# Interface swaps in a nanobody against a Flavobacteriales peptidase M20

The target is peptidase M20 from Flavobacteriales.

Target sequence: MEIPDKLKFEYLLSLDNHIETKGIDNRKETMKKIFEITKKIADLGFGEKDIHGITTDEEVYIKYEKWRKANNV

Starting nanobody, numbered sequentially along the chain: QVQLVESGGGLVQAGGSLRLSCTASGRTFDDYLPAWFRQAPGKEREFLATVEGDDDITYYMDSVKGRFTISRDKGKNTVYLQMDSLKPEDTAVYYCTALIHDGRLRMYWGQGTQVTVSS

Co-folded model of the target and the binder:
């Protein structure tokens, strides 16, 4: 069993949104979003190495970029 | 390419203090967002604190606000977590992280340092 692609994409998007966001209150919200998605992945039984692996998997990034364009996000 | 190394963990009595350090190597920290996380046995991983911007603006989760202080020394590529008024429920492995935009957005993790608070 592996992390569903949609969750992987939401995780990557939450990271992109956080780095791009300005202002303390807005960044608190984007950081909370990262935390929420991390919790969802952990609740499925995945660990730190699985979550880190999302960011080191080039095939995931290729799919993510296509997904991002398709959803205008 | 980026390596994060935590230190400063250990055994301490309740009410005591510890100062964790996280030193980065391999590049400068001009464009990174450091943070501290922890994971206690049998519990979910918890984001604790981050510091950002040229003004070193800090953000803390409510569970540690007022007891923990994040700071950094850009000259030493080091981020600190000062932990005061420690409680047994603070027992966990503590991780530093860095969110870095290096062609791709990546989150780097340290190896973790154990903090054990005895009653």
């Amino acid at each position: 069993m592996e992390i569903p692609d949609k969750l992987k994409f939401e995780y990557l998007l939450s990271l992109d949104n956080h780095i791009e966001t300005k202002g303390i209150d807005n960044r608190k919200e984007t950081m909370k979003k990262i935390f929420e998605i991390t919790k969802k992945i952990a609740d499925l039984g995945f660990g730190e190495k699985d979550i880190h692996g999302i960011t080191t998997d080039e095939e995931v990034y290729i799919k993510y970029e296509k997904w991002r364009k398709a959803n205008n996000v | 390419q980026v390596q994060l190394v935590e230190s400063g963990g250990g055994l301490v009595q309740a009410g005591g203090s510890l100062r964790l350090s996280c030193t980065a190597s391999g590049r400068t920290f001009d464009d990174y967002l450091p943070a501290w996380f922890r994971q206690a046995p049998g519990k979910e991983r918890e984001f604790l604190a981050t510091v950002e911007g040229d003004d070193d603006i800090t953000y803390y989760m409510d569970s540690v606000k007022g007891r923990f202080t994040i700071s950094r020394d850009k000259g030493k590529n080091t981020v600190y977590l000062q932990m005061d008024s420690l409680k047994p429920e603070d027992t966990a492995v503590y991780y530093c992280t860095a969110l870095i935009h290096d062609g791709r957005l990546r989150m780097y993790w340290g190896q973790g340092t154990q903090v054990t608070v005895s009653s």

All structures here are predictions, and computation rather than experiment decides whether a swap strengthens binding, weakens it or leaves it alone.

## 1. Leu33Gln/Leu99Phe/Leu105Ile

The triple swap Leu33Gln/Leu99Phe/Leu105Ile is computed to be neutral, so the starting design remains the template, the best design so far and the basis for the next variant.

In the template, CDR1 Leu33 only grazes target His18. In CDR3, Leu99 rests against target Leu15, while Leu105 covers target Leu15 and Ile19 and makes a backbone hydrogen bond to target Tyr61. The variant cannot be placed reliably on the target, so its contacts offer no explanation for the tie.

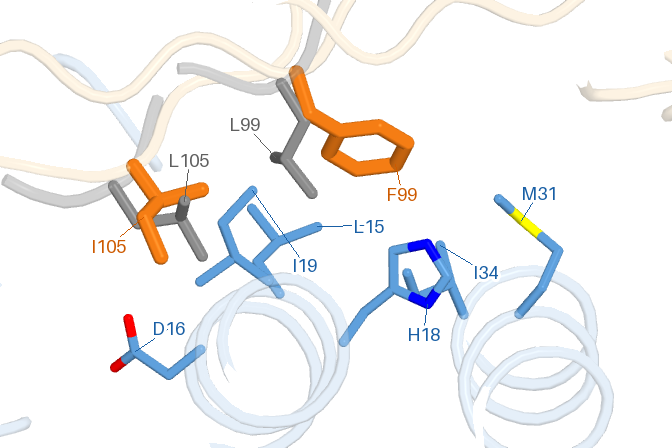
Leu105Ile and Leu99Phe, with old side chains in gray, new ones in orange, and target Leu15, Asp16, His18, Ile19, Met31 and Ile34 in blue. The close-ups each come from a single predicted structure, whose polar contacts are dashed; the text counts only contacts that most of the models share.

## 2. Glu52Trp

Glu52Trp, in CDR2, gives a poorer predicted binder and is dropped. The template's glutamate lies against target Arg27 and forms a salt bridge with it. Tryptophan removes the charge and adds a large, rigid ring system. Either change could be costly, but with no dependable model of the new complex, the two cannot be separated.

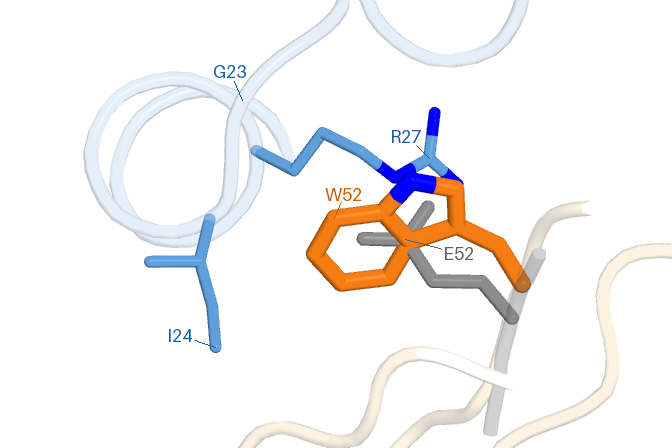
Glu52Trp beside target Gly23, Ile24 and Arg27.

## 3. Leu33Ile/Tyr59Lys/Arg104His

With Leu33Ile/Tyr59Lys/Arg104His, the nanobody is predicted to bind more weakly, and the template stands.

Binder Leu33 and CDR2 Tyr59 make only glancing contact with target His18 and Lys32, respectively. CDR3 Arg104 does more, pairing with target Glu58 and leaning on target Tyr61. Histidine is shorter and mostly uncharged, which makes that swap the natural suspect. This remains an inference, since the swaps arrive together and the variant's position on the target is uncertain.

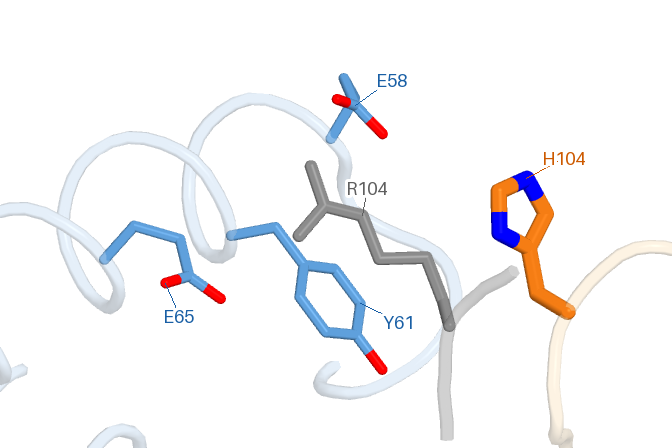
Arg104His, overlaid on the template's pose, with target Glu58, Tyr61 and Glu65.

## 4. Arg104Val

On its own, Arg104Val is computed to be unfavorable, so arginine stays. This time the loss can be assigned to binder position 104. No trustworthy binding mode emerges, but a short, neutral valine cannot replace the salt bridge to target Glu58, and it offers less surface to lay against the ring of target Tyr61.

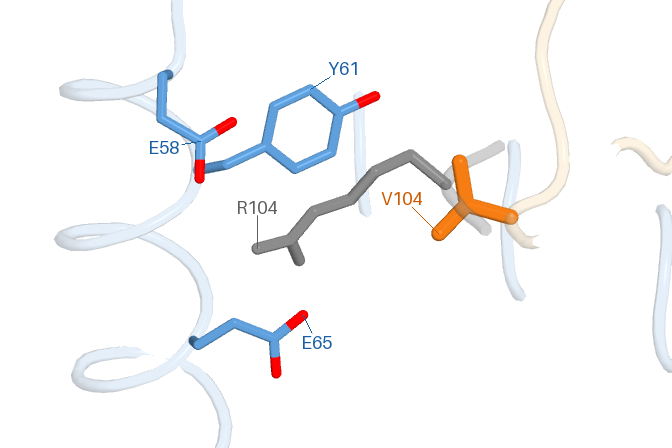
Arg104Val, superimposed on the template's pose, near target Glu58, Tyr61 and Glu65.

## 5. Thr50Val

The CDR2 swap Thr50Val leaves predicted binding about the same and is not adopted. Valine has nearly the shape of threonine, with a methyl in place of the hydroxyl, and both sit against target Met31. Binder Leu33 also settles onto target His18, without a net benefit. The hydroxyl appears dispensable here, and the extra hydrophobicity earns nothing.

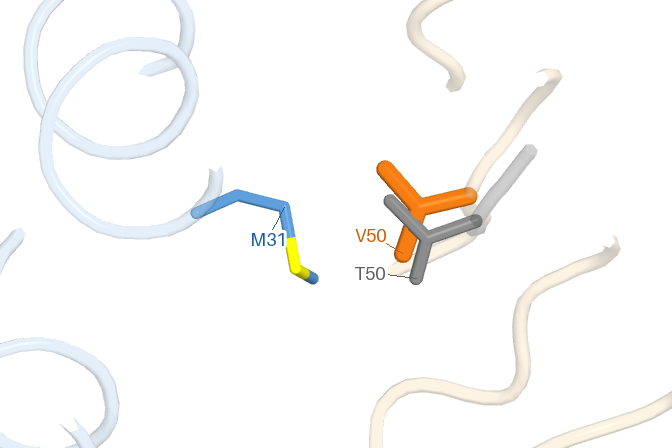
Thr50Val next to target Met31.

## 6. Arg104Thr

Arg104Thr is a poorer predicted binder than the template and is set aside. The model cannot settle on a placement for it. Threonine is polar, yet it fails to stand in for arginine, as valine does. The likely reading is that target Glu58 and Tyr61 call for reach and positive charge, which a small hydroxyl-bearing side chain cannot supply.

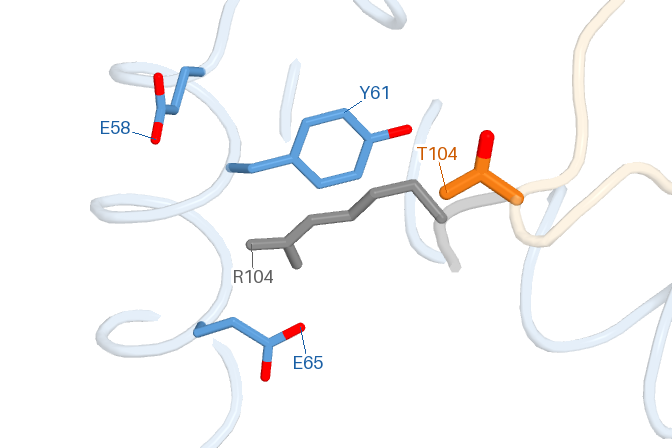
Arg104Thr with target Glu58, Tyr61 and Glu65.

## 7. Tyr59Thr/Leu99Phe/Leu105Met

Tyr59Thr/Leu99Phe/Leu105Met makes no real difference to computed binding, and the template is unchanged.

Binder Phe99 keeps the contact with target Leu15 and extends to target Tyr11, Ile34 and Phe35, while binder Thr59 meets target Lys32 more fully than tyrosine does. Binder Met105 still covers target Leu15 and Ile19, but the backbone hydrogen bond to target Tyr61 is gone. So is the bond from binder Arg106 to the backbone of target Thr55. The added packing and the lost hydrogen bonds may roughly cancel.

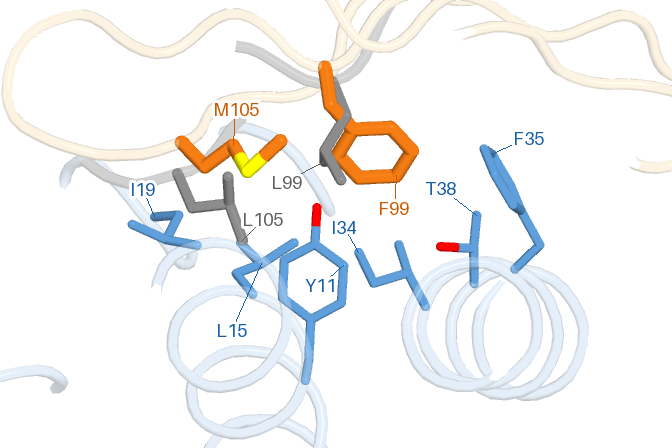
Leu99Phe and Leu105Met, with the old binder laid onto the new pose, among target Tyr11, Leu15, Ile19, Ile34, Phe35 and Thr38.

## 8. Asp30Ser/Leu99Val/Leu105Pro

The variant Asp30Ser/Leu99Val/Leu105Pro is predicted to bind more tightly and becomes the template.

The nanobody shifts on the target. Binder position 99 moves from target Leu15 to His18 and Ile19, and Pro105 lies against target Leu15 and Asp16, without leucine's backbone bond to target Tyr61. Binder Leu33 now engages target His18, and binder Glu52 both touches target Ile24 and hydrogen-bonds to its backbone. Framework Trp109 loses its packing against target Glu48.

Smaller side chains and a proline-stiffened CDR3 plausibly let the loop seat better on this helical surface. CDR1 position 30 has no steady target contact before or after, but no single swap can be given the credit.

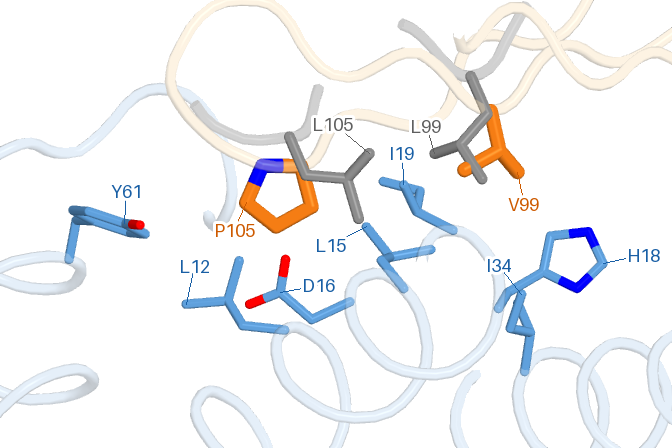
Leu105Pro and Leu99Val with target Leu12, Leu15, Asp16, His18, Ile19, Ile34 and Tyr61.

## 9. Pro105Gly

Pro105Gly is computed to be unfavorable, and proline is kept. Where the proline ring presses on target Leu15 and Asp16, glycine only skims those residues, along with target Ile19 and Thr55. Removing the ring takes away nonpolar surface and frees the backbone, and both effects probably work against this loop.

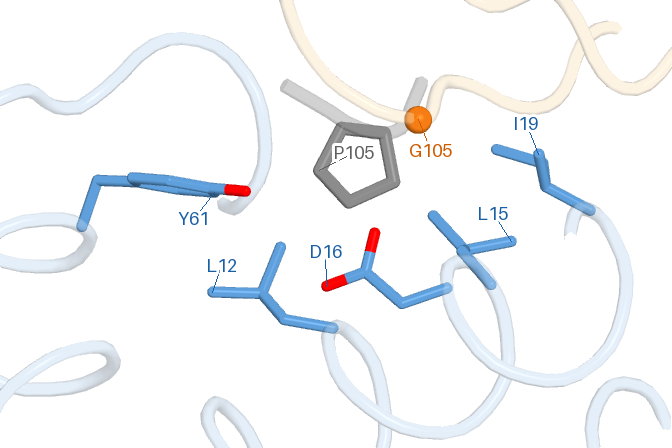
Pro105Gly near target Leu12, Leu15, Asp16, Ile19 and Tyr61.

## 10. His101Val

Predicted binding holds level with the CDR3 swap His101Val, so the template keeps histidine. Either side chain rests on target Ile19. Elsewhere, binder Pro105 picks up target Ile19 and binder Trp109 regains its packing against target Glu48, while binder Met107 leaves target Leu15. These small trades suggest that position 101 has no particular need for the imidazole ring.

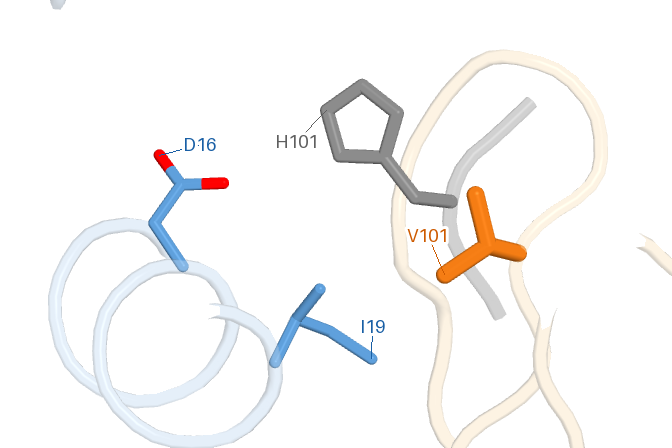
His101Val beside target Asp16 and Ile19.

## 11. Glu52Phe

Glu52Phe is computed to be neutral and is not carried forward. Phenylalanine covers target Gly23, Ile24 and Arg27 just as glutamate does, but gives up the salt bridge to Arg27 and the hydrogen bond to the Ile24 backbone.

The charge is therefore not essential in this template, perhaps because ring packing compensates and phenylalanine is easier to strip of water. Tryptophan's loss in variant 2 may reflect its greater bulk, although that swap belongs to a different template and pose.

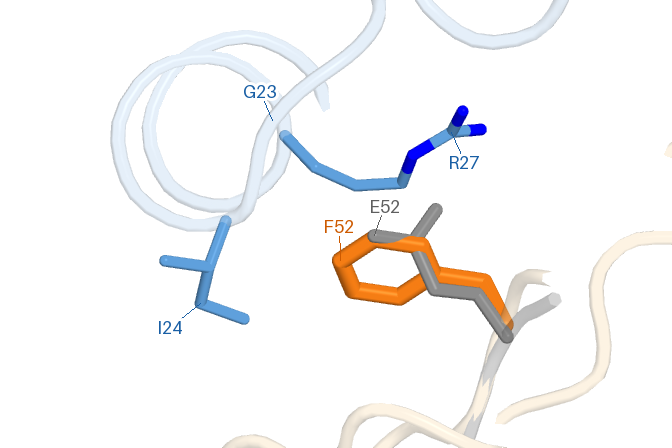
Glu52Phe with target Gly23, Ile24 and Arg27.

## 12. Arg106His

Arg106His, in CDR3, is about as good a predicted binder as the template, which stays in place. Arginine hydrogen-bonds to the backbone of target Thr55, and histidine both hydrogen-bonds to that residue and lies against it.

Binder Tyr59 and Met61 gain contact with target Gly23 and Lys28, respectively, while binder Leu33 loses target Arg27 and binder Glu52 lets go of target Ile24. Keeping a polar link to Thr55 may be why the swap is tolerated.

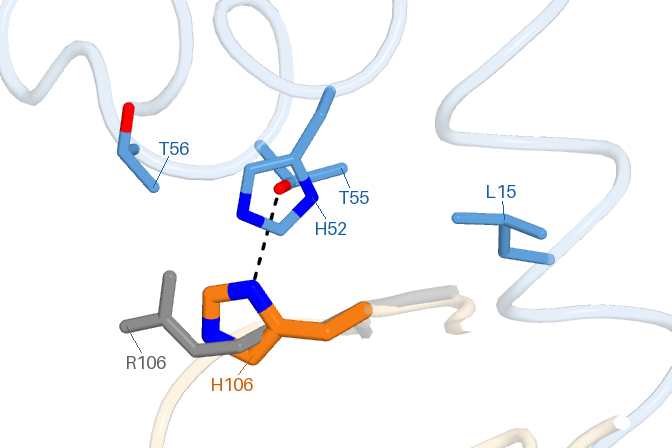
Arg106His among target Leu15, His52, Thr55 and Thr56.

## 13. Gly103Ala

Adding a methyl group to CDR3 with Gly103Ala is computed to be unfavorable, so glycine remains. Glycine just brushes target Tyr61, and alanine has no persistent partner, so the contacts do not explain the loss. One possibility is that the loop needs backbone angles that glycine adopts more easily.

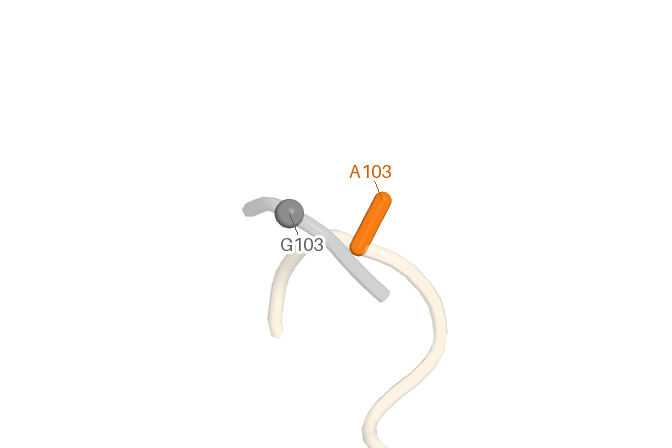
Gly103Ala, with no target residue close enough to be drawn.

## 14. Met107Leu

Met107Leu yields a better predicted binder, which takes over as the template. This CDR3 side chain changes partners, from target Leu15 to target Phe35. Binder Ala35 also comes against target Met31, binder Pro105 reaches target Ile19, and binder Arg106 adds a hydrogen bond to target Thr55.

Leucine is similar to methionine in size but branched and less flexible. The spread of new contacts suggests that its shape helps the surrounding surface fit the target's nonpolar patch.

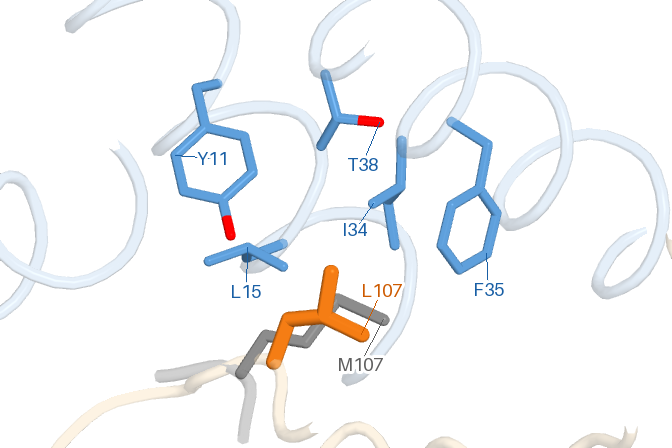
Met107Leu with target Tyr11, Leu15, Ile34, Phe35 and Thr38.

## 15. Ile57Ser

The CDR2 variant Ile57Ser is predicted to bind more tightly, and serine joins the template. Both side chains contact target Ile24. Binder Glu52 loses its hydrogen bond to that residue's backbone, and binder Pro105 loses target Asp16, so the gain is not evident from the contacts. A smaller residue might ease crowding around Ile24, but that is conjecture.

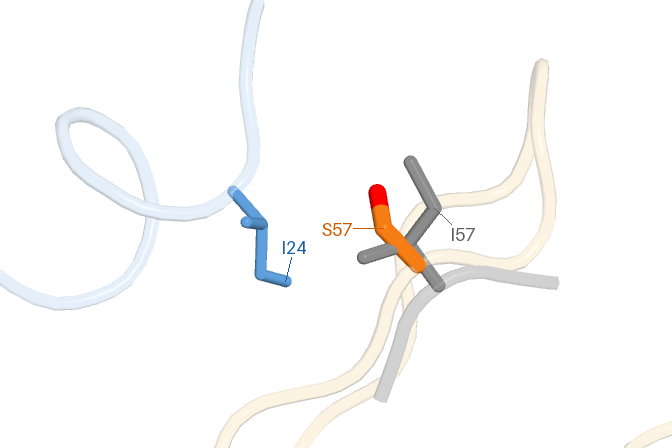
Ile57Ser next to target Ile24.

## 16. Tyr59Trp

Tyr59Trp is computed to be favorable and is carried forward. Tyrosine lies against target Ile24 and Lys28, and tryptophan keeps both while extending to target Lys32. Framework Phe47 gains contact with both lysines, and binder Thr50 with Lys28, although binder Trp109 loses a hydrogen bond to target Glu48.

Lysine has a long hydrocarbon stem beneath its charged tip. These two sit about a helical turn apart, and their stems probably form a good surface for the broad indole ring.

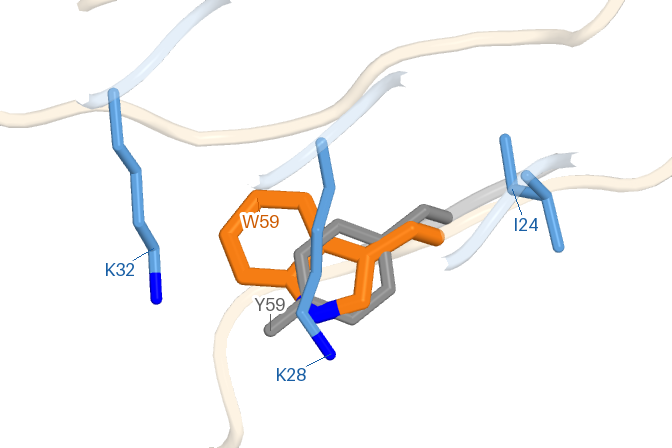
Tyr59Trp alongside target Ile24, Lys28 and Lys32.

## 17. Pro105Leu

Restoring the original residue with Pro105Leu gives a far poorer predicted binder, and the template keeps proline. Proline sits on target Leu15 and Ile19, whereas the leucine variant has no reliable docked arrangement.

Leucine contacts those same residues in the starting design, so context seems to matter. After the shift in pose and the accumulated swaps, the interface probably depends on proline's compact shape or restricted backbone.

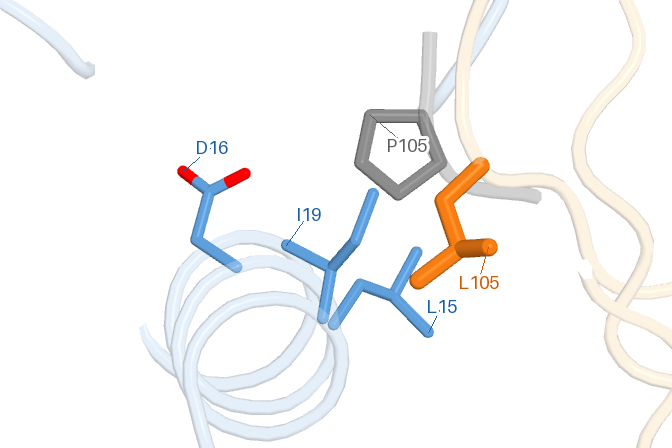
Pro105Leu near target Leu15, Asp16 and Ile19.

## 18. Thr58Ile/Trp59Asp/Pro105Val

Thr58Ile/Trp59Asp/Pro105Val is predicted to bind much more weakly and is discarded.

CDR2 position 58 stays at the fringe of target Ile24, and binder Val105 retains proline's partners, target Leu15 and Ile19. Binder Asp59 still meets target Ile24 and Lys28 and even forms a salt bridge with the lysine, but it no longer reaches target Lys32. Binder Arg45, Phe47 and Thr50 lose target Phe35, Lys32 and Lys28, respectively, while binder Leu107 gains contact with Phe35.

The new salt bridge does not rescue the variant. Losing the indole and losing the proline are both plausible causes, and their shares cannot be separated.

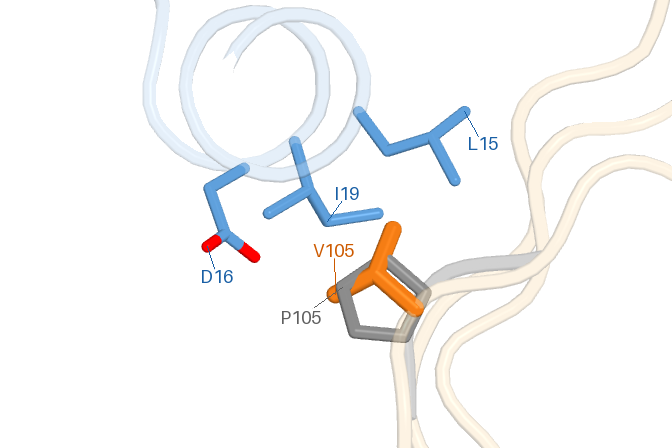
Pro105Val with target Leu15, Asp16 and Ile19.

## The resulting design and what the predictions favor

The best design is variant 16, which carries Asp30Ser/Ile57Ser/Tyr59Trp/Leu99Val/Leu105Pro/Met107Leu. It is a far better predicted binder than the starting nanobody, and its interface is modelled with confidence.

Final sequence: QVQLVESGGGLVQAGGSLRLSCTASGRTFSDYLPAWFRQAPGKEREFLATVEGDDDSTWYMDSVKGRFTISRDKGKNTVYLQMDSLKPEDTAVYYCTAVIHDGRPRLYWGQGTQVTVSS

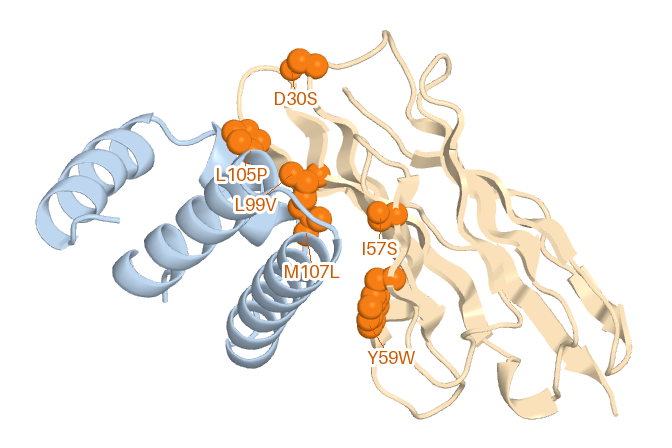
The whole final complex, with the target in pale blue, the binder in pale orange and the side chains that differ from the start as orange spheres.

The predictions favor compact nonpolar CDR3 residues against the target's helices. Binder Val99 and Pro105 cover target Leu15 and Ile19, and Leu107 ends up against target Ile34. Framework Phe37, Phe47 and Trp109, none of them varied, share the patch formed by target Met31 and Phe35. In CDR2, the preferred combination is a small serine at 57 and a broad tryptophan at 59, spanning target Ile24, Lys28 and Lys32.

Around this core, binder Glu44, Glu52, Asp54 and Arg104 pair with target Lys39, Arg27, Lys22 and Glu58, respectively. The long, positive side chain at 104 has the best support, while the pairs at 44 and 54 are untested. There is some latitude elsewhere, since Val50, Phe52, Val101 and His106 are each computed to be neutral in the binder where they are tried.

The predictions argue against shortening binder Arg104, putting tryptophan at 52, adding a side chain at Gly103, or replacing Pro105 once the interface has formed around it. They favor overall fit, and an extra contact or salt bridge is no assurance of tighter predicted binding when other contacts are lost along the way.